# Mutations in a nanobody designed against a Treponema DUF4325 domain-containing protein

Target sequence: MRGYNIMETLKIAECGNGYQYQGPRFDDLGPDSGEEFRDEYLIPWLKNNNNASELCVDFEGTVLFTPSFLEESFGGAIRKGFEIVRKIQFKNIPPDVKQQLAKYINKAKKQ

Starting nanobody (VHH) sequence: QVQLQESGGGLVQAGGSLRLSCAASGNLLSSYLVGWYRQAPGKEREFVAAILNSGRTVYADSVKGRFTISRDNAKNTVYLQMNSLKPEDTAVYYCASDDFDYWGQGTQVTVSS

Predicted structure:
């Protein structure tokens, strides 16, 4: 067995203003949107780490999670062709929110 | 389509209080959360407070201890009680659901010194 793992972690608290209060689905609805996070942080990070054996998104610092933010960010990335989102491990996220996010990821399909 | 209507804004002196209401035509209380945002002239909208379907509340640091969000299930309405108002609280206040597809037209709050 090969003996090395490359775990890459995206810390949302280090992205933009930190997304302490997750916002709406789209940029034109308001600040801290899922669309903004997806396009400015998540997708570039996925492209830069396409060879990592494990991927993690760390929500430390997030106080308010919104369904629209989560679905557009992660479901939206899958719709844009980034199937690797299905392999992301999530840290520092309440269990009920993590379960809902898993549903969004399972339902999303490449467009 | 859900329509949100804010009310209760007005002119108030610093140190005063106002109570904002957010009434909905749809089932607002089935939303995961209902939130209040505000926008001062020349600034971006910013988060103020939210109440989750669990009853948990979240506040921006700038309003903690002064603002209280609450819900009345019988009236399908969410309230924002604003106490100890300051001039920097002057803004248009918007109610929004967890989908954020729909915003009301806002209600103006003006806090004079």
């Amino acid at each position: 067995m090969r003996g090395y793992n490359i775990m890459e972690t995206l810390k949302i608290a280090e992205c933009g203003n930190g997304y302490q209060y997750q916002g709406p689905r789209f940029d034109d609805l308001g600040p801290d949107s899922g669309e903004e996070f997806r396009d400015e942080y998540l997708i570039p990070w996925l492209k830069n780490n396409n060879n990592a054996s494990e991927l993690c998104v760390d929500f430390e610092g997030t106080v308010l999670f919104t369904p629209s933010f989560l679905e557009e960010s992660f479901g939206g990335a899958i719709r844009k062709g980034f199937e690797i989102v299905r392999k992301i491990q999530f840290k520092n996220i309440p269990p009920d929110v993590k379960q809902q996010l898993a549903k969004y990821i399972n339902k999303a399909k490449k467009q | 389509q859900v329509q949100l209507q804010e009310s209760g804004g007005g002119l108030v002196q610093a140190g005063g209080s106002l109570r904002l209401s957010c009434a909905a035509s749809g089932n607002l209380l089935s939303s995961y959360l209902v939130g209040w945002y505000r926008q001062a002239p020349g600034k971006e909208r910013e988060f103020v407070a939210a109440i989750l379907n669990s009853g948990r509340t979240v506040y921006a640091d700038s309003v903690k201890g002064r603002f209280t969000i609450s819900r009345d299930n019988a009236k399908n309405t969410v309230y924002l009680q604003m106490n100890s108002l300051k001039p920097e609280d002057t803004a248009v206040y918007y109610c929004a659901s967890d989908d954020f597809d729909y915003w009301g037209q806002g209600t103006q709050v003006t806090v004079s010194s």

The target site comprised loop residues Y21 to R25, G30, P31, V63, L64 and T66, and helical residues L29, P67 and S68. Residues are numbered sequentially along each chain, without an antibody numbering scheme. All structures and binding changes came from computation, not laboratory measurement.

In the starting complex, binder L33 (CDR1), F47 (framework), A50 and V58 (both CDR2) surrounded target L64. F47 and V58 also met target Y21, to which binder Y59 (CDR2) hydrogen-bonded through its backbone. Binder Y32 (CDR1) lay against target P67. In CDR3, the D98 backbone hydrogen-bonded to target S68, and F100 covered target G23, P24 and T66. Each mutant was made from, and compared with, the best design so far, termed the incumbent.

## 1. L33F and D99Y

Next to the incumbent, the L33F/D99Y mutant was predicted to bind worse. Binder L33 had rested on target L64, whereas the larger phenylalanine lay against T66 and P67, and binder V58 also lost L64. In CDR3, tyrosine only grazed target S68, as D99 had. Poorer burial of the hydrophobic L64 may have contributed, although the mutations were not separated. Neither was retained.

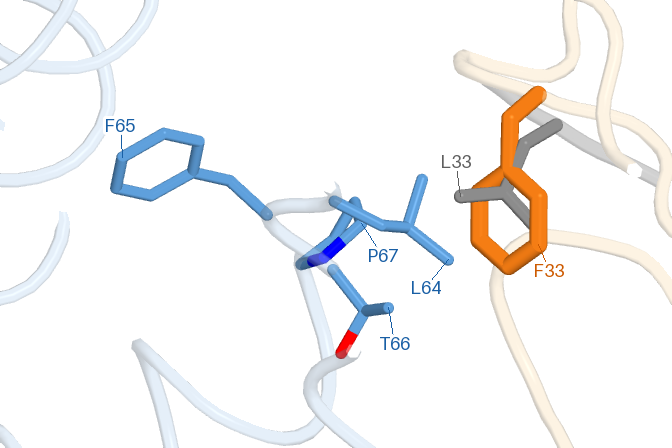
L33F beside target L64, F65, T66 and P67, with the old side chain in gray, the new one in orange and target residues in blue. Throughout, dashed lines are the polar contacts of just the one model drawn; the text goes by what most predictions agree on, which may be fewer bonds.

## 2. Y32S

Relative to the incumbent, Y32S gave an equivalent binder in the prediction. The small serine gave up the tyrosine's contact with target P67, and binder D98 lost its backbone hydrogen bond to target S68. However, binder D99 now met P67 and hydrogen-bonded to S68, including its backbone, which plausibly offset the losses. The incumbent stayed.

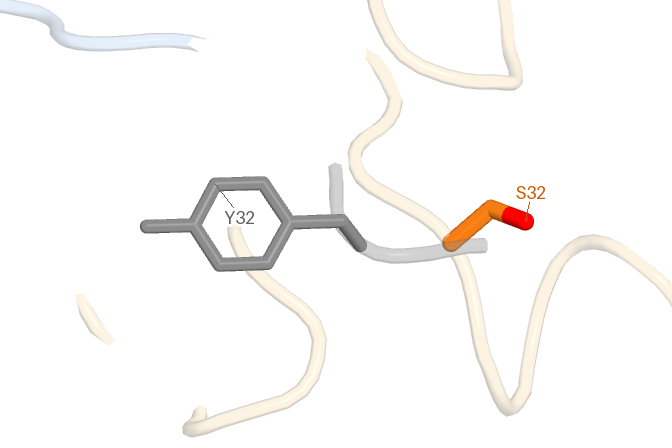
Y32S, with the old binder laid onto the new pose and no target residue close enough to be drawn.

## 3. R56F and D99M

With R56F and D99M made, the nanobody was expected to bind far worse. In CDR2, R56 had brushed target V63, while phenylalanine found no lasting partner. M99 only skimmed target P24, R25 and S68. Two charged side chains had become hydrophobic without evident burial, but such marginal contacts did not explain the size of the drop. Both mutations were discarded.

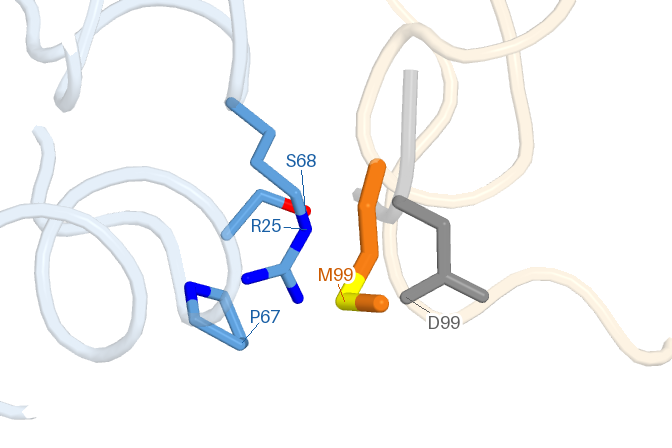
D99M near target R25, P67 and S68.

## 4. D99Q and F100Y

The pair D99Q and F100Y worsened predicted binding. Glutamine exchanged a faint contact with target S68 for an equally faint one with L29. Tyrosine kept the phenylalanine's contacts with target G23 and P24 but reached L29 in place of T66. The added hydroxyl may have displaced the ring, though the lost charge at binder position 99 could also have mattered. Neither was kept.

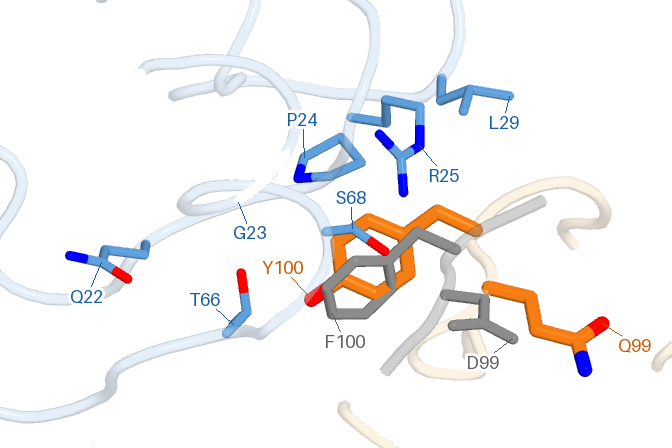
F100Y and D99Q with target G23, P24, R25, L29, T66 and S68.

## 5. Y32P and F100S

Compared with the incumbent, the Y32P/F100S mutant was predicted to bind better. Proline preserved the contact with target P67, whereas serine abandoned G23, P24 and T66 and merely brushed L29. Binder L33 loosened from target L64, but V58 gained target V63, and D98 added hydrogen bonds to S68 and its backbone. These bonds, or a stiffer CDR1, may have outweighed the loss of the aromatic ring. This mutant became the incumbent.

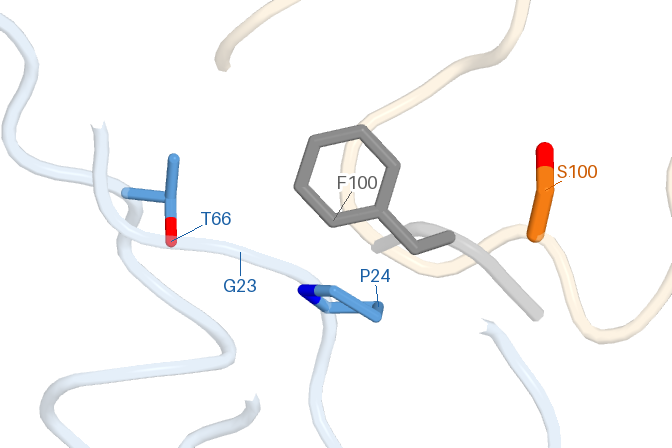
F100S beside target G23, P24 and T66.

## 6. L33I

L33I made the incumbent a poorer binder in the model. Leucine had lightly touched target L64, F65 and T66, while the β-branched isomer settled against T66 and P67. Binder A50 also gained target L64, and V58 gained Y21. These added contacts did not account for the decline, and L33 was retained.

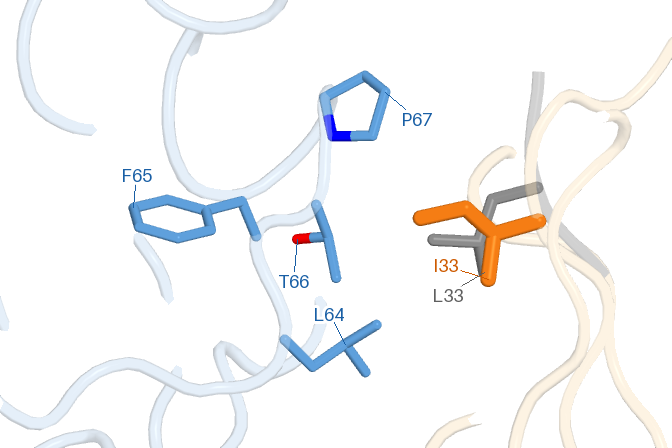
L33I beside target L64, F65, T66 and P67.

## 7. R56S

When R56S was made, the nanobody was expected to bind about equally well. In this incumbent, binder R56 formed a salt bridge with target D96, whereas serine made no persistent contact. The ion pair apparently contributed little, as is common where charges remain exposed to water. The incumbent kept R56.

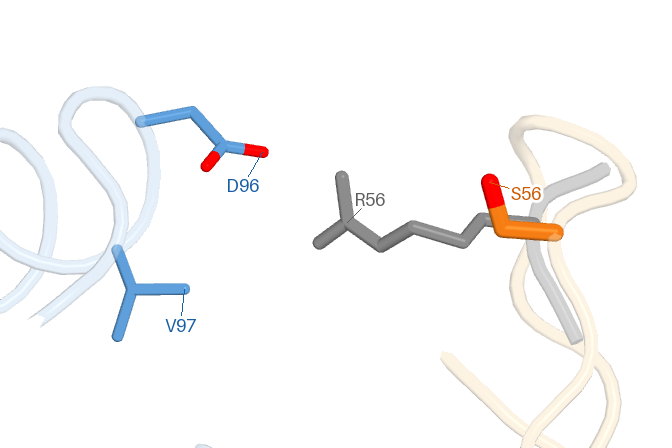
R56S near target D96 and V97.

## 8. Y59R and S100D

Together, Y59R and S100D greatly worsened predicted binding. Binder Y59 had been in slight contact with target Y21 and V63, and arginine retained only the touch on Y21. Aspartate, like serine, just reached target L29. New charges near nonpolar side chains may have been unfavorable, but the contacts changed too little to establish a cause. The pair was rejected.

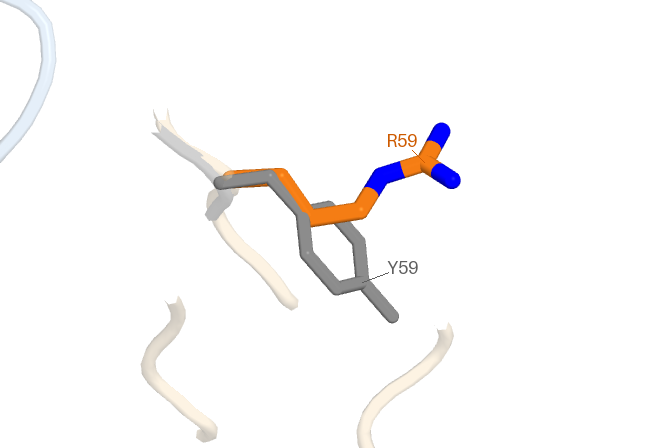
Y59R, with no target residue near enough to be drawn.

## 9. V58I, D99N and D101S

Next to the incumbent, the V58I/D99N/D101S mutant was predicted to bind far worse. Isoleucine kept the valine's contacts with target V63 and L64. In CDR3, S101 grazed target L29 as D101 had, and framework W103 gained a contact with L29. The clearest loss was the incumbent's salt bridge between binder D99 and target R25, which neutral asparagine could not form. That loss may have mattered in this pose, but it was not isolated. None of the mutations was carried forward.

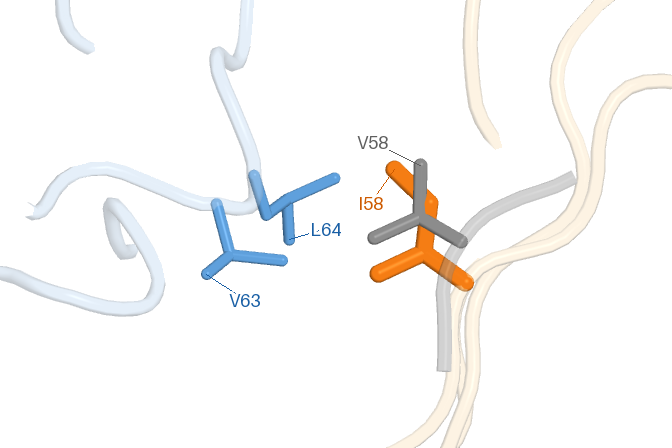
V58I against target V63 and L64.

## 10. S100V

Relative to the incumbent, S100V yielded a comparable binder by prediction. Valine, like serine, made only a glancing contact with target L29. It was presumably too short to reach the G23 and P24 surface that the aromatic residues had covered. S100 remained.

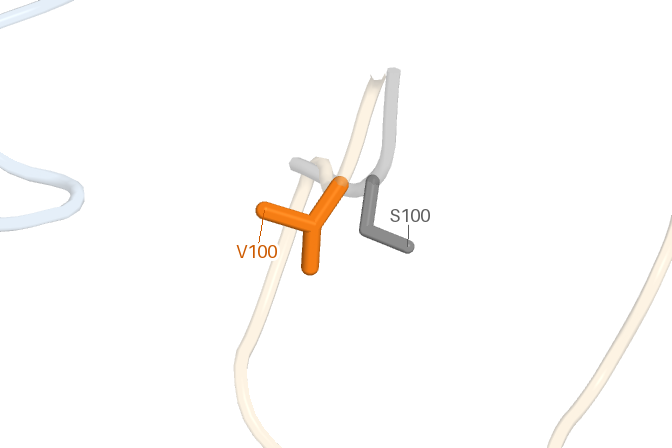
S100V, with no target residue within drawing range.

## 11. A50Q, V58F and D101I

With A50Q, V58F and D101I introduced, binding was expected to be much weaker. The complex could not be modelled reliably, so new contacts were unknown. Previously, binder V58 had rested on target V63 and L64, A50 had just reached L64, and D101 had skimmed L29. Enlarging both CDR2 residues may have crowded L64. The incumbent stood.

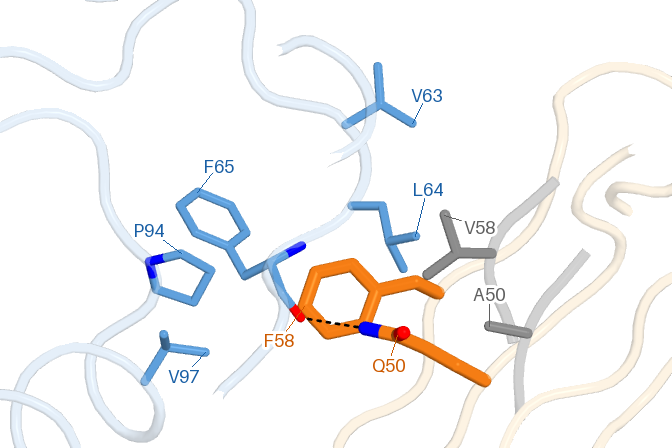
V58F and A50Q with target V63, L64, F65, P94 and V97.

## 12. V58E, Y59L and D98S

The combination of V58E, Y59L and D98S sharply worsened predicted binding and left the pose uncertain. Glutamate placed a charge where valine had met the nonpolar target V63 and L64, and leucine replaced a tyrosine at the edge of Y21. Serine removed the carboxylate of binder D98, which had lain against target P67 and hydrogen-bonded to S68. Either the hydrophobic or the polar anchor could have been disrupted. All were discarded.

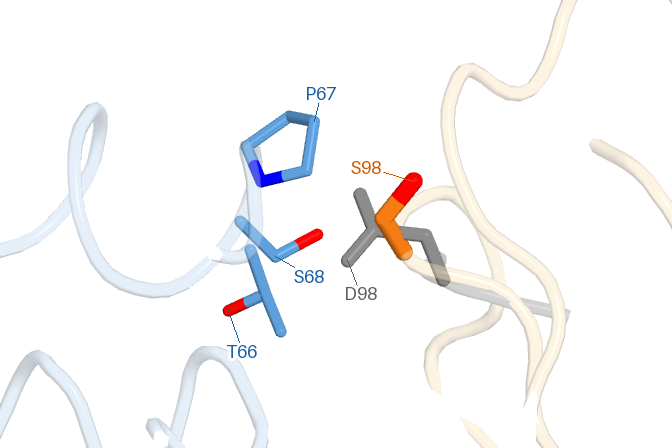
D98S beside target T66, P67 and S68.

## 13. A50L, D98N and Y102V

Against the incumbent, the A50L/D98N/Y102V mutant was predicted to bind far worse, and no dependable complex emerged. Leucine added bulk beside target L64, and valine replaced a CDR3 tyrosine that had brushed target L29. Asparagine kept the size of D98 but not its charge, possibly weakening the hydrogen bonds to target S68. The contributions could not be separated, and the incumbent was unchanged.

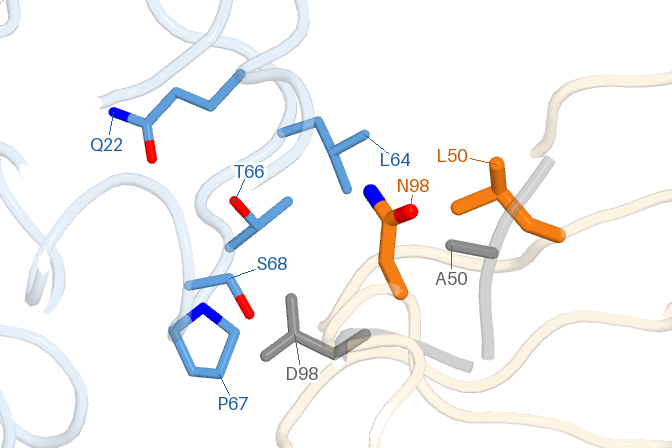
D98N and A50L with target Q22, L64, T66, P67 and S68.

## 14. L33I, D99S and S100F

L33I, D99S and S100F made the incumbent a better binder in the prediction. The pose shifted, with I33 against target T66 and the restored F100 spanning G23, P24, L64 and T66. S99 gave up the salt bridge to target R25 and nestled against S68. Framework Y37 and R45 gained target P31, and binder R56 hydrogen-bonded to the V63 backbone. Meanwhile, binder V58, A60 and D98 lost target V63, Y21 and P67, respectively.

The broader nonpolar interface plausibly repaid these losses. Because L33I alone had been unfavorable, the gain probably depended on the accompanying mutations. All three were carried into the new incumbent.

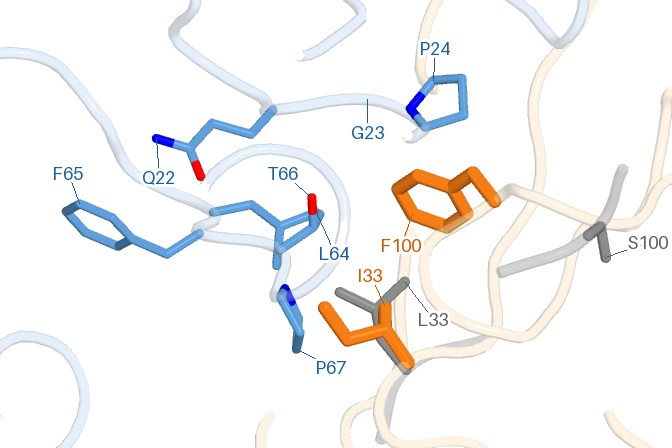
S100F and L33I with target G23, P24, L64, T66 and P67, the old binder laid onto the new pose.

## 15. I33P

Once I33P was made, the nanobody was expected to bind better. Proline maintained the contact with target T66, and binder S99 gained hydrogen bonds to S68 and its backbone. Binder P32 lost target P67, and F100 lost P24. Consecutive prolines restrict a backbone and may have held CDR1 in a shape that let CDR3 engage S68. This mutant became the incumbent.

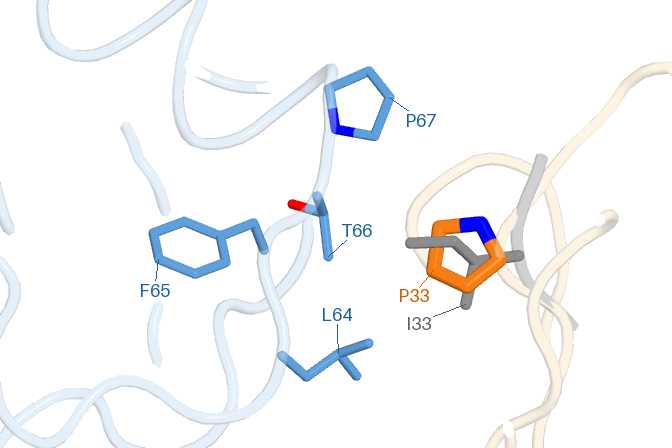
I33P beside target L64, F65, T66 and P67.

## 16. L52S, D98S and S99A

Combining L52S, D98S and S99A greatly worsened predicted binding, and the nanobody could not be placed with confidence. Binder L52 (CDR2) and D98 had only lightly touched target L64 and S68, respectively. S99, however, had hydrogen-bonded to S68, and alanine lacks its hydroxyl. This was a plausible cause, although every mutant that replaced D98 had also fared very poorly. None of these mutations was kept.

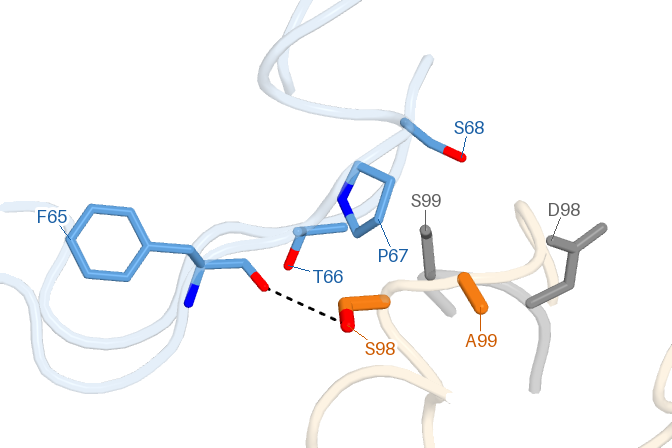
S99A and D98S beside target F65, T66, P67 and S68.

## Final design and interface preferences

The best design was mutant 15, which differed from the start by Y32P, L33P and D99S. Its interface was modelled with confidence, and it was predicted to bind far better than the starting nanobody.

Final sequence: QVQLQESGGGLVQAGGSLRLSCAASGNLLSSPPVGWYRQAPGKEREFVAAILNSGRTVYADSVKGRFTISRDNAKNTVYLQMNSLKPEDTAVYYCASDSFDYWGQGTQVTVSS

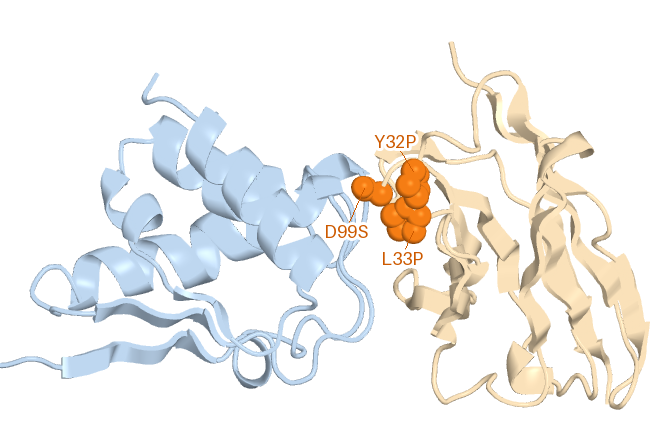
The final complex, with the target in pale blue, the binder in pale orange and side chains that differ from the start as orange spheres.

The predictions favored nonpolar cover for target Y21, V63 and L64, supplied by binder F47 and a compact V58. In the final pose, phenylalanine at binder position 100 covered target G23, L64 and T66, although an earlier incumbent had managed with serine. Proline was favored at position 33, against T66, with a second proline beside it.

Hydrogen bonding to target S68 accompanied two of the improvements and was ultimately provided by binder S99 and D101. D101 also lay against target L29 and bonded to the R25 backbone. Binder Y37 and R45 met target P31, R45 and W103 bonded to the L29 backbone, R56 bonded to the V63 backbone, and the Y59 backbone bonded to Y21. Neither salt bridge, to target R25 or D96, was part of the final interface.

The predictions disfavored mutants with larger residues at binder position 50, larger or charged residues at 58, replacements of D98, or bulky residues at 99. These mutations were tested only in combination, so each remained a caution rather than an established rule.